A cysteine in a loop just ahead of a helix marks the binding site on the TusA-related sulfurtransferase of Clostridium gasigenes. The binder is an antibody Fv. All structures here are models, and computation, not experiment, decides whether a mutation helps, harms or leaves binding alone.

Target: MILIDGRGLSCPQPVVLTKKGLVEDKKGIDILVDCNTAKQNIIRYCEGVGYKVTIESKDEDILLKIRK

Starting design: VH: QVQLVESGGGVVQPGRSLRLSCAASGFTDDLYEDHWVRQAPGKGLEWVAVIISFEDKTYYADSVKGRFTISRDNSKNTLYLQMNSLRAEDTAVYYCARLEIPLYIEGEWKSIWGQGTMVTVSS VL: DIQMTQSPSTLSASVGDRVTITCRASQSIRLRLAWYQQKPGKAPKLLIYKASKLASGVPLRFSGSGSGTEFTLTISSLQPDDFATYYCQQVDSDYTFGQGTKVEIK

Predicted complex (target, then binder):
């Protein structure tokens, strides 16, 4: 599964990366984020377009696994 | 071989308008941020505005909010800064810069800057 | 908005010296910090992103460290090409630059 790095970016960028990643791989993606706002925005978007999101903690980071 | 070239600077009176252009060439990636950053003579760097690719979201520094507009014309591969209601404190060299953000974790950020264009606001 | 404070404002050093510049954020920005180098009459050049990642083509004598609110740029052995002004920039929100640190020849 493709891993996207959404860390170290301004809050609006990780959801943009998620949208781009899902255009390139419709089966799903994994994305790392480092803020709760980005996590919540990604979950909201993905569930709104029919993906399920699984969450794992990675030290101080958050891994989102996004699947159909 | 990637390049950004600013143009449109000049001398104008307070209250007038100018539009700066930033022509981009040689870029192949479509995930990036385009910024305007200014530097008054003898002073430090001041961020002005950003337009984020893919969704074209824009954000502005408080000092220019409501007066400046960042935009992009993808058919001309050109970034713009529309500067209205210019003030003496807007006098600066204006740089455009592109931050390329890798989609994948093993990629590297790349930052490309133009040469700058001088804007002087004086009576 | 997030304020960035650099220290020192000016630093005199000799070739071969270890140089350390600090940058403090008014609130935690985690790793959302970049360092830039600027020479007179030139555009800034990216040195470090994500607080510690070296940008492509940047000499290994440059390193960055820190997280949260305190960050450090280090030049392990200053070279003639390194006399310049250095800026930190937070990229969390408003993309604020620090005031800059001028590194001058002693």
């Amino acid at each position: 599964m493709i891993l996207i790095d959404g860390r170290g970016l301004s809050c609006p960028q990780p959801v943009v990366l998620t949208k781009k990643g899902l255009v390139e791989d419709k089966k799903g993606i994994d994305i790392l984020v480092d803020c709760n706002t980005a996590k919540q925005n990604i979950i909201r978007y993905c569930e709104g377009v029919g993906y399920k999101v699984t969450i794992e903690s990675k030290d101080e980071d958050i891994l989102l696994k996004i699947r159909k | 071989q990637v390049q950004l070239v600013e143009s449109g600077g000049g001398v104008v009176q307070p209250g007038r308008s100018l539009r700066l252009s930033c022509a981009a060439s040689g870029f192949t990636d479509d995930l990036y941020e385009d910024h305007w950053v200014r530097q008054a003579p003898g002073k430090g760097l001041e961020w002005v505005a950003v337009i984020i690719s893919f969704e074209d979201k824009t954000y502005y520094a408080d000092s220019v909010k409501g007066r400046f507009t960042i935009s992009r014309d993808n058919s001309k591969n050109t970034l713009y800064l529309q500067m209205n209601s210019l003030r003496a404190e807007d006098t600066a060299v204006y740089y455009c810069a592109r931050l390329e953000i890798p989609l994948y974790i093993e990629g590297e950020w790349k930052s490309i800057w133009g040469q700058g264009t001088m804007v002087t606001v004086s009576s | 908005d997030i304020q960035m404070t650099q220290s020192p404002s000016t630093l005199s050093a000799s070739v071969g010296d270890r140089v350390t510049i600090t940058c403090r954020a008014s609130q935690s920005i985690r790793l959302r910090l970049a360092w830039y180098q600027q020479k007179p009459g030139k555009a800034p050049k990216l040195l470090i992103y994500k607080a510690s990642k070296l940008a492509s083509g940047v000499p290994l004598r440059f390193s960055g460290s820190g997280s949260g609110t305190e960050f450090t740029l280090t030049i392990s052995s200053l070279q003639p090409d390194d006399f310049a002004t250095y800026y930190c920039q937070q990229v969390d929100s408003d993309y604020t630059f620090g005031q800059g640190t001028k590194v001058e020849i002693k």

Numbering is sequential along each chain. Antibody residues are marked heavy or light, and unmarked residues are the target's. Each mutant is built from and compared with the working design, the best so far.

Heavy Leu31 rests on Leu17, and light Val91 grazes the Gly8–Ser10 loop. What do heavy Leu31Val and light Val91Leu do together? They are predicted to stabilize the complex and enter the working design. Heavy Val31 meets Val16, Leu17 and Lys20, while light Leu91 makes a backbone hydrogen bond with Ser10. A closer fit at either spot could be responsible.

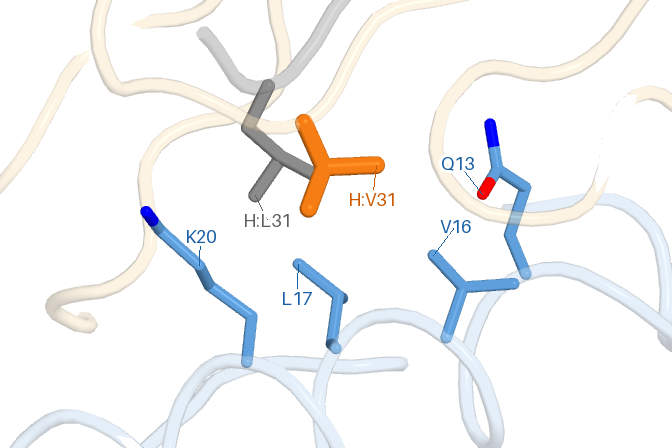
Heavy Leu31Val beside Gln13, Val16, Leu17 and Lys20, with the old side chain gray, the new one orange and target residues blue. Throughout, dashed lines are the polar contacts of just the one model drawn; the text goes by what most predictions agree on, which may be fewer bonds.

Heavy Glu33 hydrogen-bonds to Gln13, while light Arg30 bonds to the Asp34 backbone and pairs with Glu60. How does heavy Glu33Lys with light Arg30Gln fare? Computed binding goes down. The lysine only leans on Gln13, the glutamine hardly reaches the target, and two hydrogen bonds to Ser10 vanish. These polar losses probably add up.

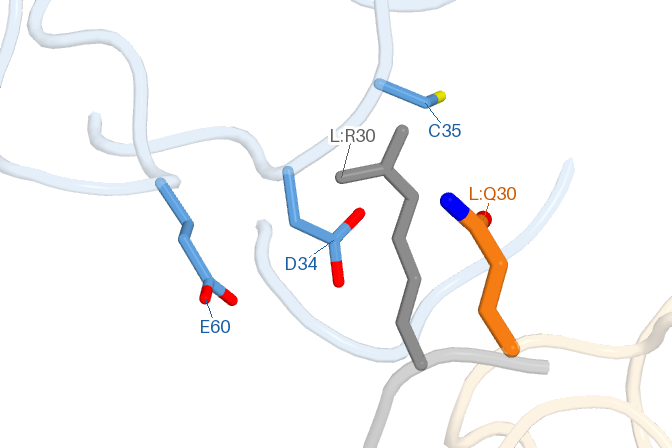
Light Arg30Gln near Asp34, Cys35 and Glu60.

Suppose the same two residues change through heavy Glu33Met and light Arg30Phe, while light Lys50Asn replaces the salt-bridge partner of Asp5. What follows? The mutant is a poorer predicted binder. Methionine lies against Gln13 and phenylalanine against Cys35, but this packing apparently cannot repay the lost hydrogen bonds and charge pairs.

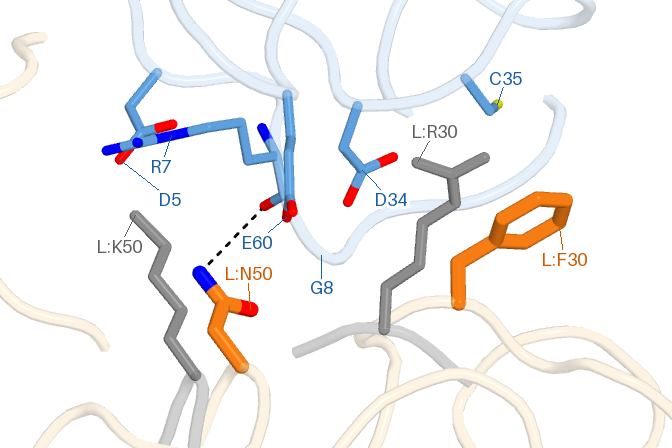
Light Arg30Phe and Lys50Asn near Asp5, Arg7, Asp34, Cys35 and Glu60.

Heavy Leu103 nestles against Ile4, Lys20 and Gly21, heavy Trp109 covers Gly8 and Leu9, and light Lys50 pairs with Asp5. What comes of heavy Leu103Asn, heavy Trp109Ser and light Lys50Tyr? A much weaker binder is expected. The mutant cannot be placed reliably on the target, plausibly because two hydrophobic anchors and a salt bridge go at once.

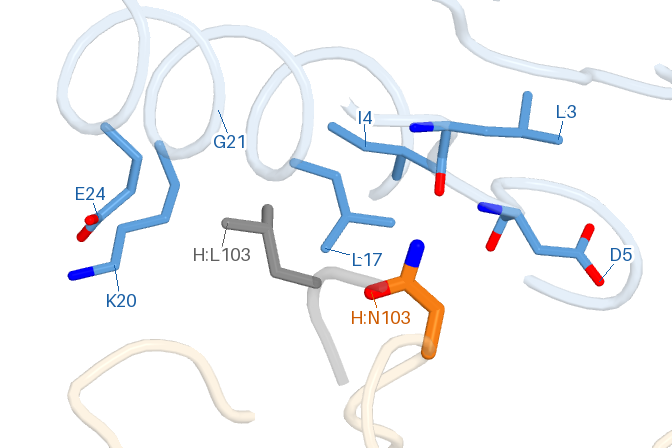
Heavy Leu103Asn, laid onto the earlier design's pose, near Ile4, Leu17, Lys20 and Gly21.

Heavy Glu33 and Ile52 both contact Gln13, the latter also Val16, and heavy Pro102 brushes Leu17. What is the effect of heavy Glu33Ser, Ile52Leu and Pro102Tyr? Computed binding falls steeply. Serine barely reaches Gln13, leucine loses Val16, and tyrosine finds no stable partner. Heavy Ile105 also loses its backbone bond to Leu3, suggesting that proline helps shape the CDR-H3 loop.

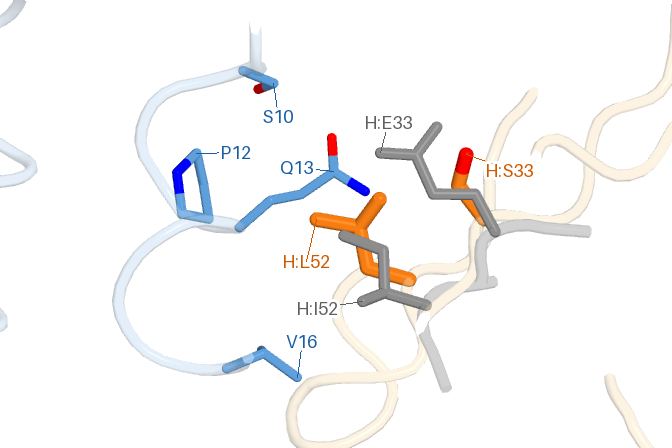
Heavy Ile52Leu and Glu33Ser near Ser10, Pro12, Gln13 and Val16.

Heavy Ile52 touches Gln13 and Val16, and heavy Phe54 lies across Val16, Lys19 and Lys20. How do heavy Ile52Tyr and Phe54Glu compare? This is a better predicted binder, and both mutations are kept. Tyrosine hydrogen-bonds to Ser10 and packs against Pro12 and Gln13. Glutamate touches only Val16, though its charge may suit the nearby lysines.

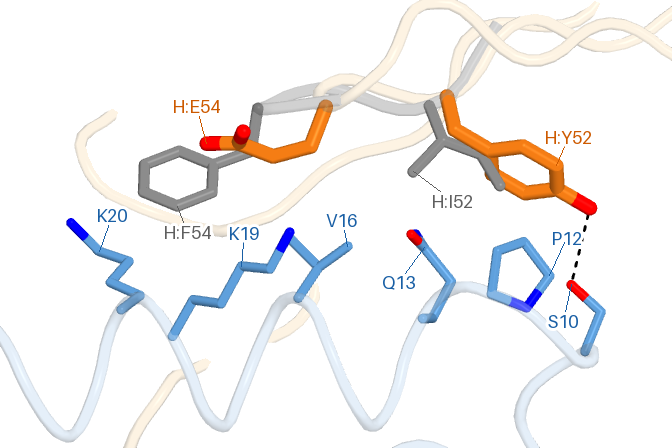
Heavy Ile52Tyr and Phe54Glu with Ser10, Pro12, Gln13, Val16, Lys19 and Lys20.

Heavy Tyr52 now bonds to Ser10, and light Arg32 holds Asp34 and the Leu9 backbone. What happens with heavy Tyr52Ile and light Arg32Ser? Computed binding holds steady, and the working design stands. Isoleucine touches Pro12, serine bonds to the Gly8 backbone, and heavy Glu54 pairs with Lys20, perhaps offsetting the lost bonds.

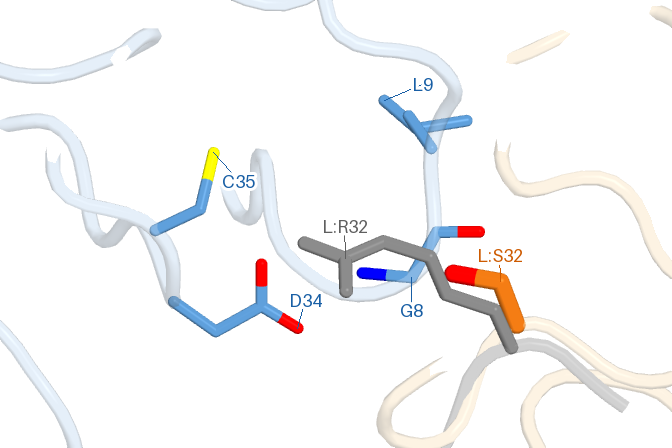
Light Arg32Ser near Gly8, Leu9, Asp34 and Cys35.

Heavy Leu103 contacts Ile4, Lys20, Gly21 and Glu24, while heavy Ile105 lies on Leu3 and Asp5, bonded backbone to backbone with Leu3. Where do heavy Leu103Arg and Ile105Thr lead? They are predicted to destabilize the complex severely. Arginine gains a salt bridge to Glu24 but leaves Ile4 and Gly21, and threonine lacks the backbone bond. The new charge pair seems a poor substitute for nonpolar packing and strand pairing.

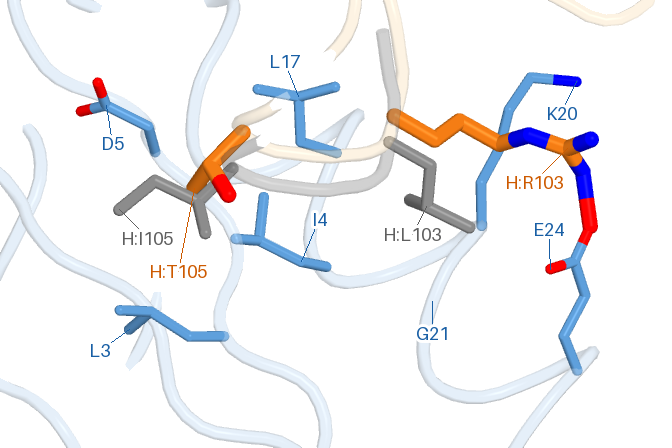
Heavy Leu103Arg and Ile105Thr near Leu3, Ile4, Asp5, Lys20, Gly21 and Glu24.

Heavy Ile101 touches Leu9, Gln13 and Leu17, heavy Tyr104 touches Ile2, and heavy Ile105 pairs with Leu3. What about heavy Ile101His, Tyr104Trp and Ile105Arg? The mutant is a far poorer predicted binder. Tryptophan keeps Ile2, but histidine retains only Leu9 and arginine makes no lasting contact. The loop's hydrophobic grip appears to loosen.

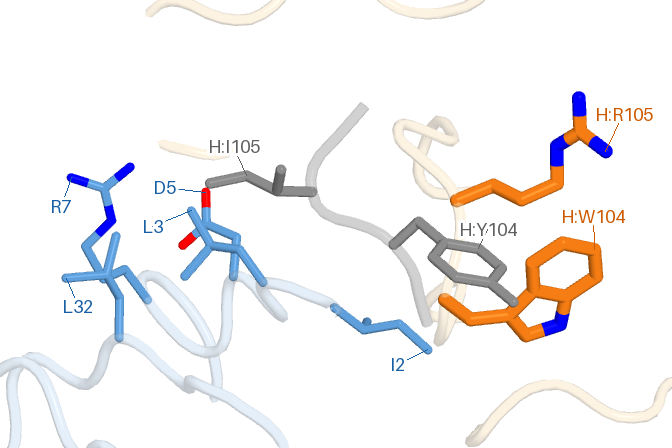
Heavy Tyr104Trp and Ile105Arg near Ile2, Leu3, Asp5, Arg7 and Leu32.

Heavy Glu33 bonds to Gln13, heavy Tyr104 rests on Ile2, and light Arg32 grips Leu9 and Asp34. What results from heavy Glu33Asp, heavy Tyr104Arg and light Arg32Ala? Computed binding goes up, and all three join the working design. Heavy Arg104 keeps Ile2 and adds a salt bridge to Glu24, a plausible source of the gain. Aspartate only skims Gln13, and alanine sits on Gly8 while light Arg30 takes over the bonds to Leu9 and Asp34.

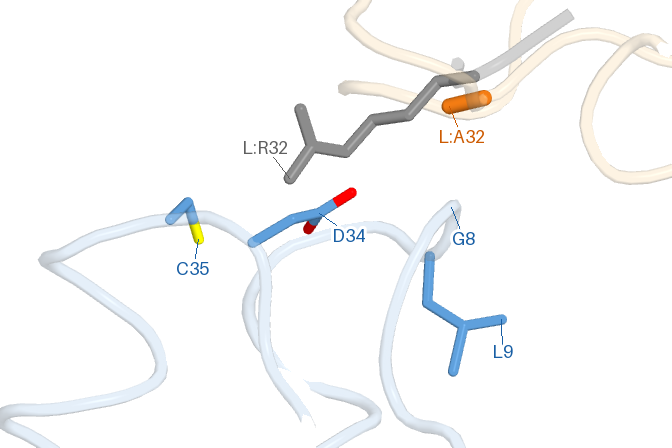
Light Arg32Ala near Gly8, Leu9, Asp34 and Cys35.

Heavy Ile101 spans Leu9, Gln13 and Leu17, and heavy Leu103 now reaches from Ile2 and Ile4 to the helix. What do heavy Ile101Thr and Leu103Gly bring? The complex is predicted to be greatly destabilized. No dependable pose emerges, probably because the smaller residues leave this nonpolar surface unfilled.

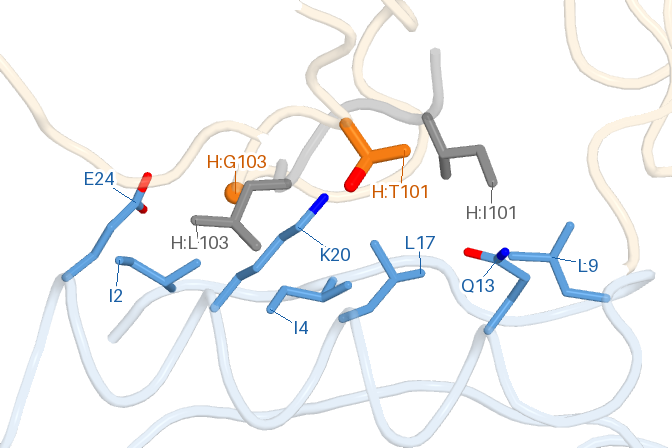
Heavy Leu103Gly and Ile101Thr with Ile2, Ile4, Leu9, Gln13, Leu17 and Lys20.

Heavy Asp29 grazes Lys20, and heavy Tyr59 has no consistent partner. How do heavy Asp29Asn and Tyr59Leu affect things? Computed binding is about the same, so neither is kept. Asparagine makes a backbone hydrogen bond to Lys20, which needs no particular side chain, and leucine stays clear of the target.

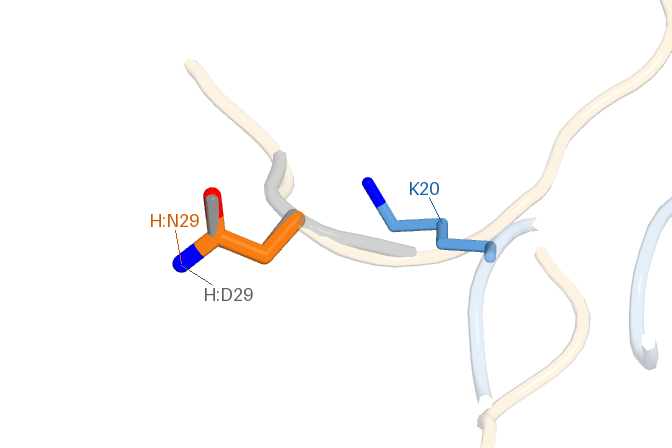
Heavy Asp29Asn beside Lys20.

Heavy Tyr59 is still free, heavy Leu103 lies between strand and helix, and light Leu91 bonds to Ser10. What of heavy Tyr59Asp, heavy Leu103Ile and light Leu91Val? A weaker binder is expected. Aspartate makes no steady contact and valine preserves the Ser10 bond, but isoleucine keeps only Lys20 and Glu24. Its branching closer to the backbone may fit this space less well.

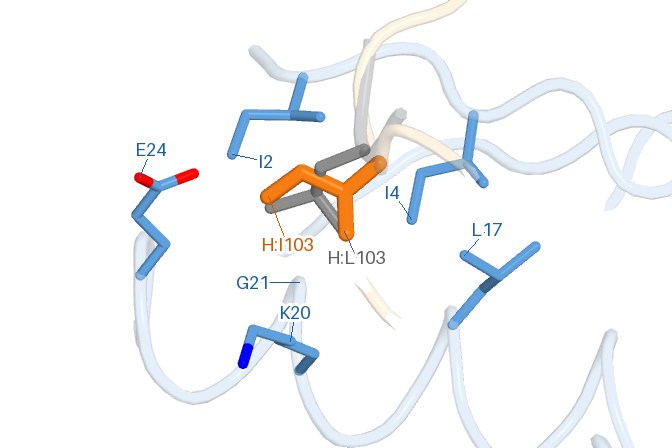
Heavy Leu103Ile near Ile2, Ile4, Leu17, Lys20, Gly21 and Glu24.

Heavy Tyr52 contacts Ser10, Pro12 and Gln13, and heavy Ile101 contacts Leu9, Gln13 and Leu17. How does heavy Tyr52Ile with Ile101Leu turn out? Predicted binding is essentially unchanged, as is the working design. Both new residues touch Gln13, and leucine keeps Leu9. Again the tyrosine's hydrogen bond looks dispensable.

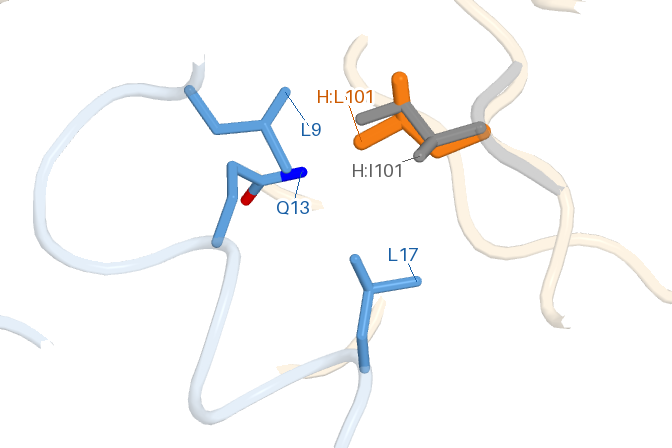
Heavy Ile101Leu near Leu9, Gln13 and Leu17.

Light Leu31 just brushes Gly8, and light Lys53 has no regular target contact. What is the outcome of light Leu31Ile and Lys53Ser? The mutant is expected to be a stronger binder and becomes the working design. Isoleucine merely skims Arg7, Gly8 and Asp34, and serine has no partner, so the contacts do not explain the gain.

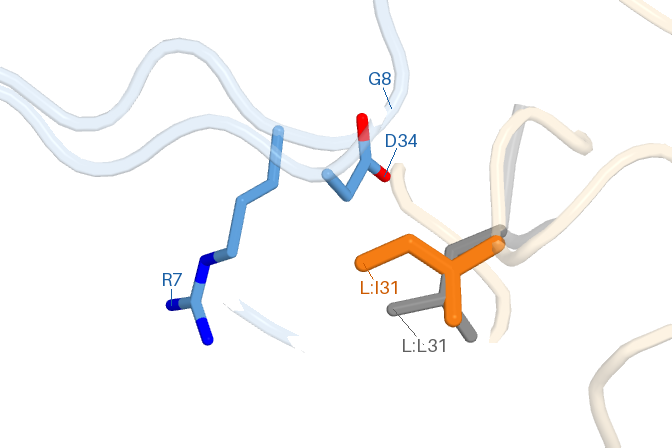
Light Leu31Ile near Arg7, Gly8 and Asp34.

Heavy Asp30 grazes Lys20, heavy Lys57 is unengaged, and heavy Ile101 sits on Leu9 and Leu17. What do heavy Asp30Asn, Lys57Ile and Ile101Leu change? Computed binding stays level, and none is adopted. The first two make little or no contact, while leucine covers Leu9, Gln13 and Leu17, apparently serving as well as isoleucine.

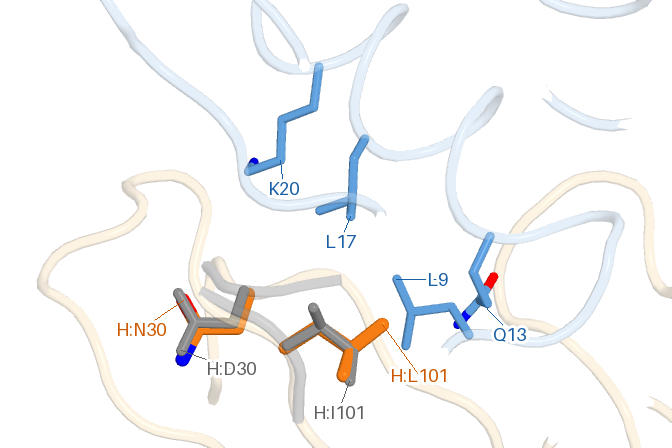
Heavy Ile101Leu and Asp30Asn with Leu9, Gln13, Leu17 and Lys20.

Heavy Val31 meets Val16, Leu17 and Lys20, heavy Pro102 brushes Leu17, and light Leu91 bonds to Ser10. What follows from heavy Val31Met, heavy Pro102Arg and light Leu91Val? Computed binding drops sharply. Methionine adds Gln13, but arginine finds no partner and valine loses the Ser10 bond. CDR-H3 also releases Ile2 and its backbone bond to Leu3, again hinting that proline positions the loop.

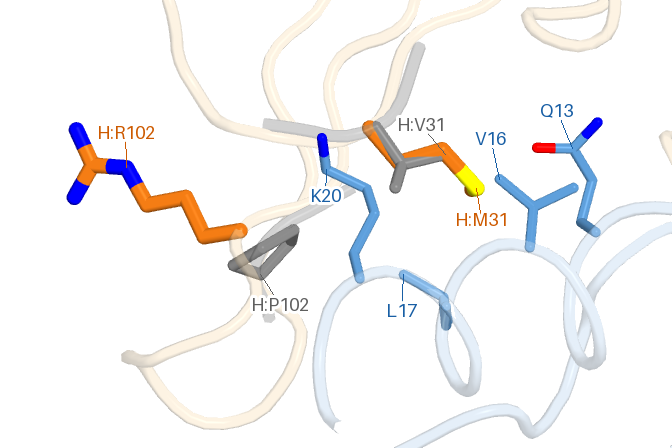
Heavy Val31Met and Pro102Arg near Gln13, Val16, Leu17 and Lys20.

Heavy Pro102 lies at the edge of Leu17, while light Arg30 bonds to Leu9, packs against Cys35 and pairs with Asp34. How does heavy Pro102Asp with light Arg30Gln perform? It is a much poorer predicted binder, with no trustworthy pose. A distorted loop, a lost salt bridge or both may be to blame.

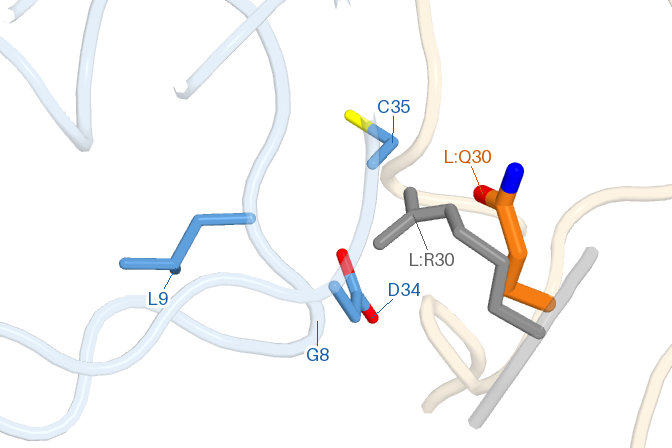
Light Arg30Gln near Gly8, Leu9, Asp34 and Cys35.

The best design overall carries heavy Leu31Val, Glu33Asp, Ile52Tyr, Phe54Glu and Tyr104Arg, with light Leu31Ile, Arg32Ala, Lys53Ser and Val91Leu. It is a far better predicted binder than the start, with a confidently modelled interface.

Final design: VH: QVQLVESGGGVVQPGRSLRLSCAASGFTDDVYDDHWVRQAPGKGLEWVAVIYSEEDKTYYADSVKGRFTISRDNSKNTLYLQMNSLRAEDTAVYYCARLEIPLRIEGEWKSIWGQGTMVTVSS VL: DIQMTQSPSTLSASVGDRVTITCRASQSIRIALAWYQQKPGKAPKLLIYKASSLASGVPLRFSGSGSGTEFTLTISSLQPDDFATYYCQQLDSDYTFGQGTKVEIK

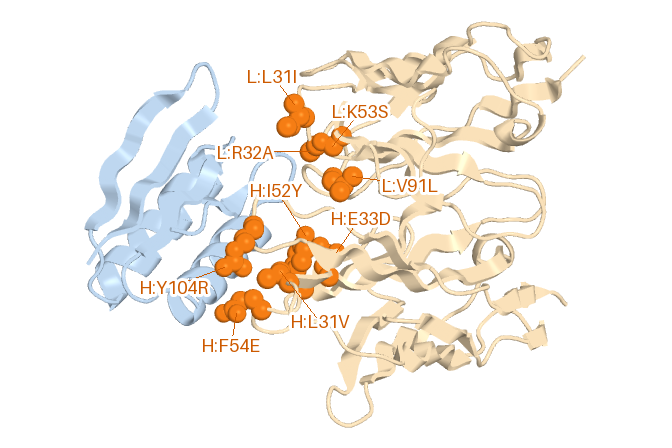
The whole final complex, target pale blue and binder pale orange, with side chains that differ from the start as orange spheres.

Since mutations always come in groups, single-position lessons are inferences. The predictions favor a hydrophobic CDR-H3: leucine at heavy 103 between Ile4 and the helix, isoleucine or leucine at heavy 101 and tryptophan at heavy 109 over Leu9, and isoleucine at heavy 105 pairing with the Leu3 backbone. Proline at heavy 102 seems to support this arrangement, and valine at heavy 31 covers the helix.

Around that core they favor complementary charges: heavy Arg104 for Glu24, heavy Glu54 for Lys19, light Arg30 for Asp34 and light Lys50 for Asp5. An acid at heavy 33 hydrogen-bonds to Gln13 in the final model, and light Leu91 and Tyr95 bond to Ser10. Heavy 52 accepts tyrosine or isoleucine, and light 32 can be small. The changes to avoid are replacing the proline, removing the light Arg30 charge, and putting small, polar or charged residues at heavy 101, 103 or 105.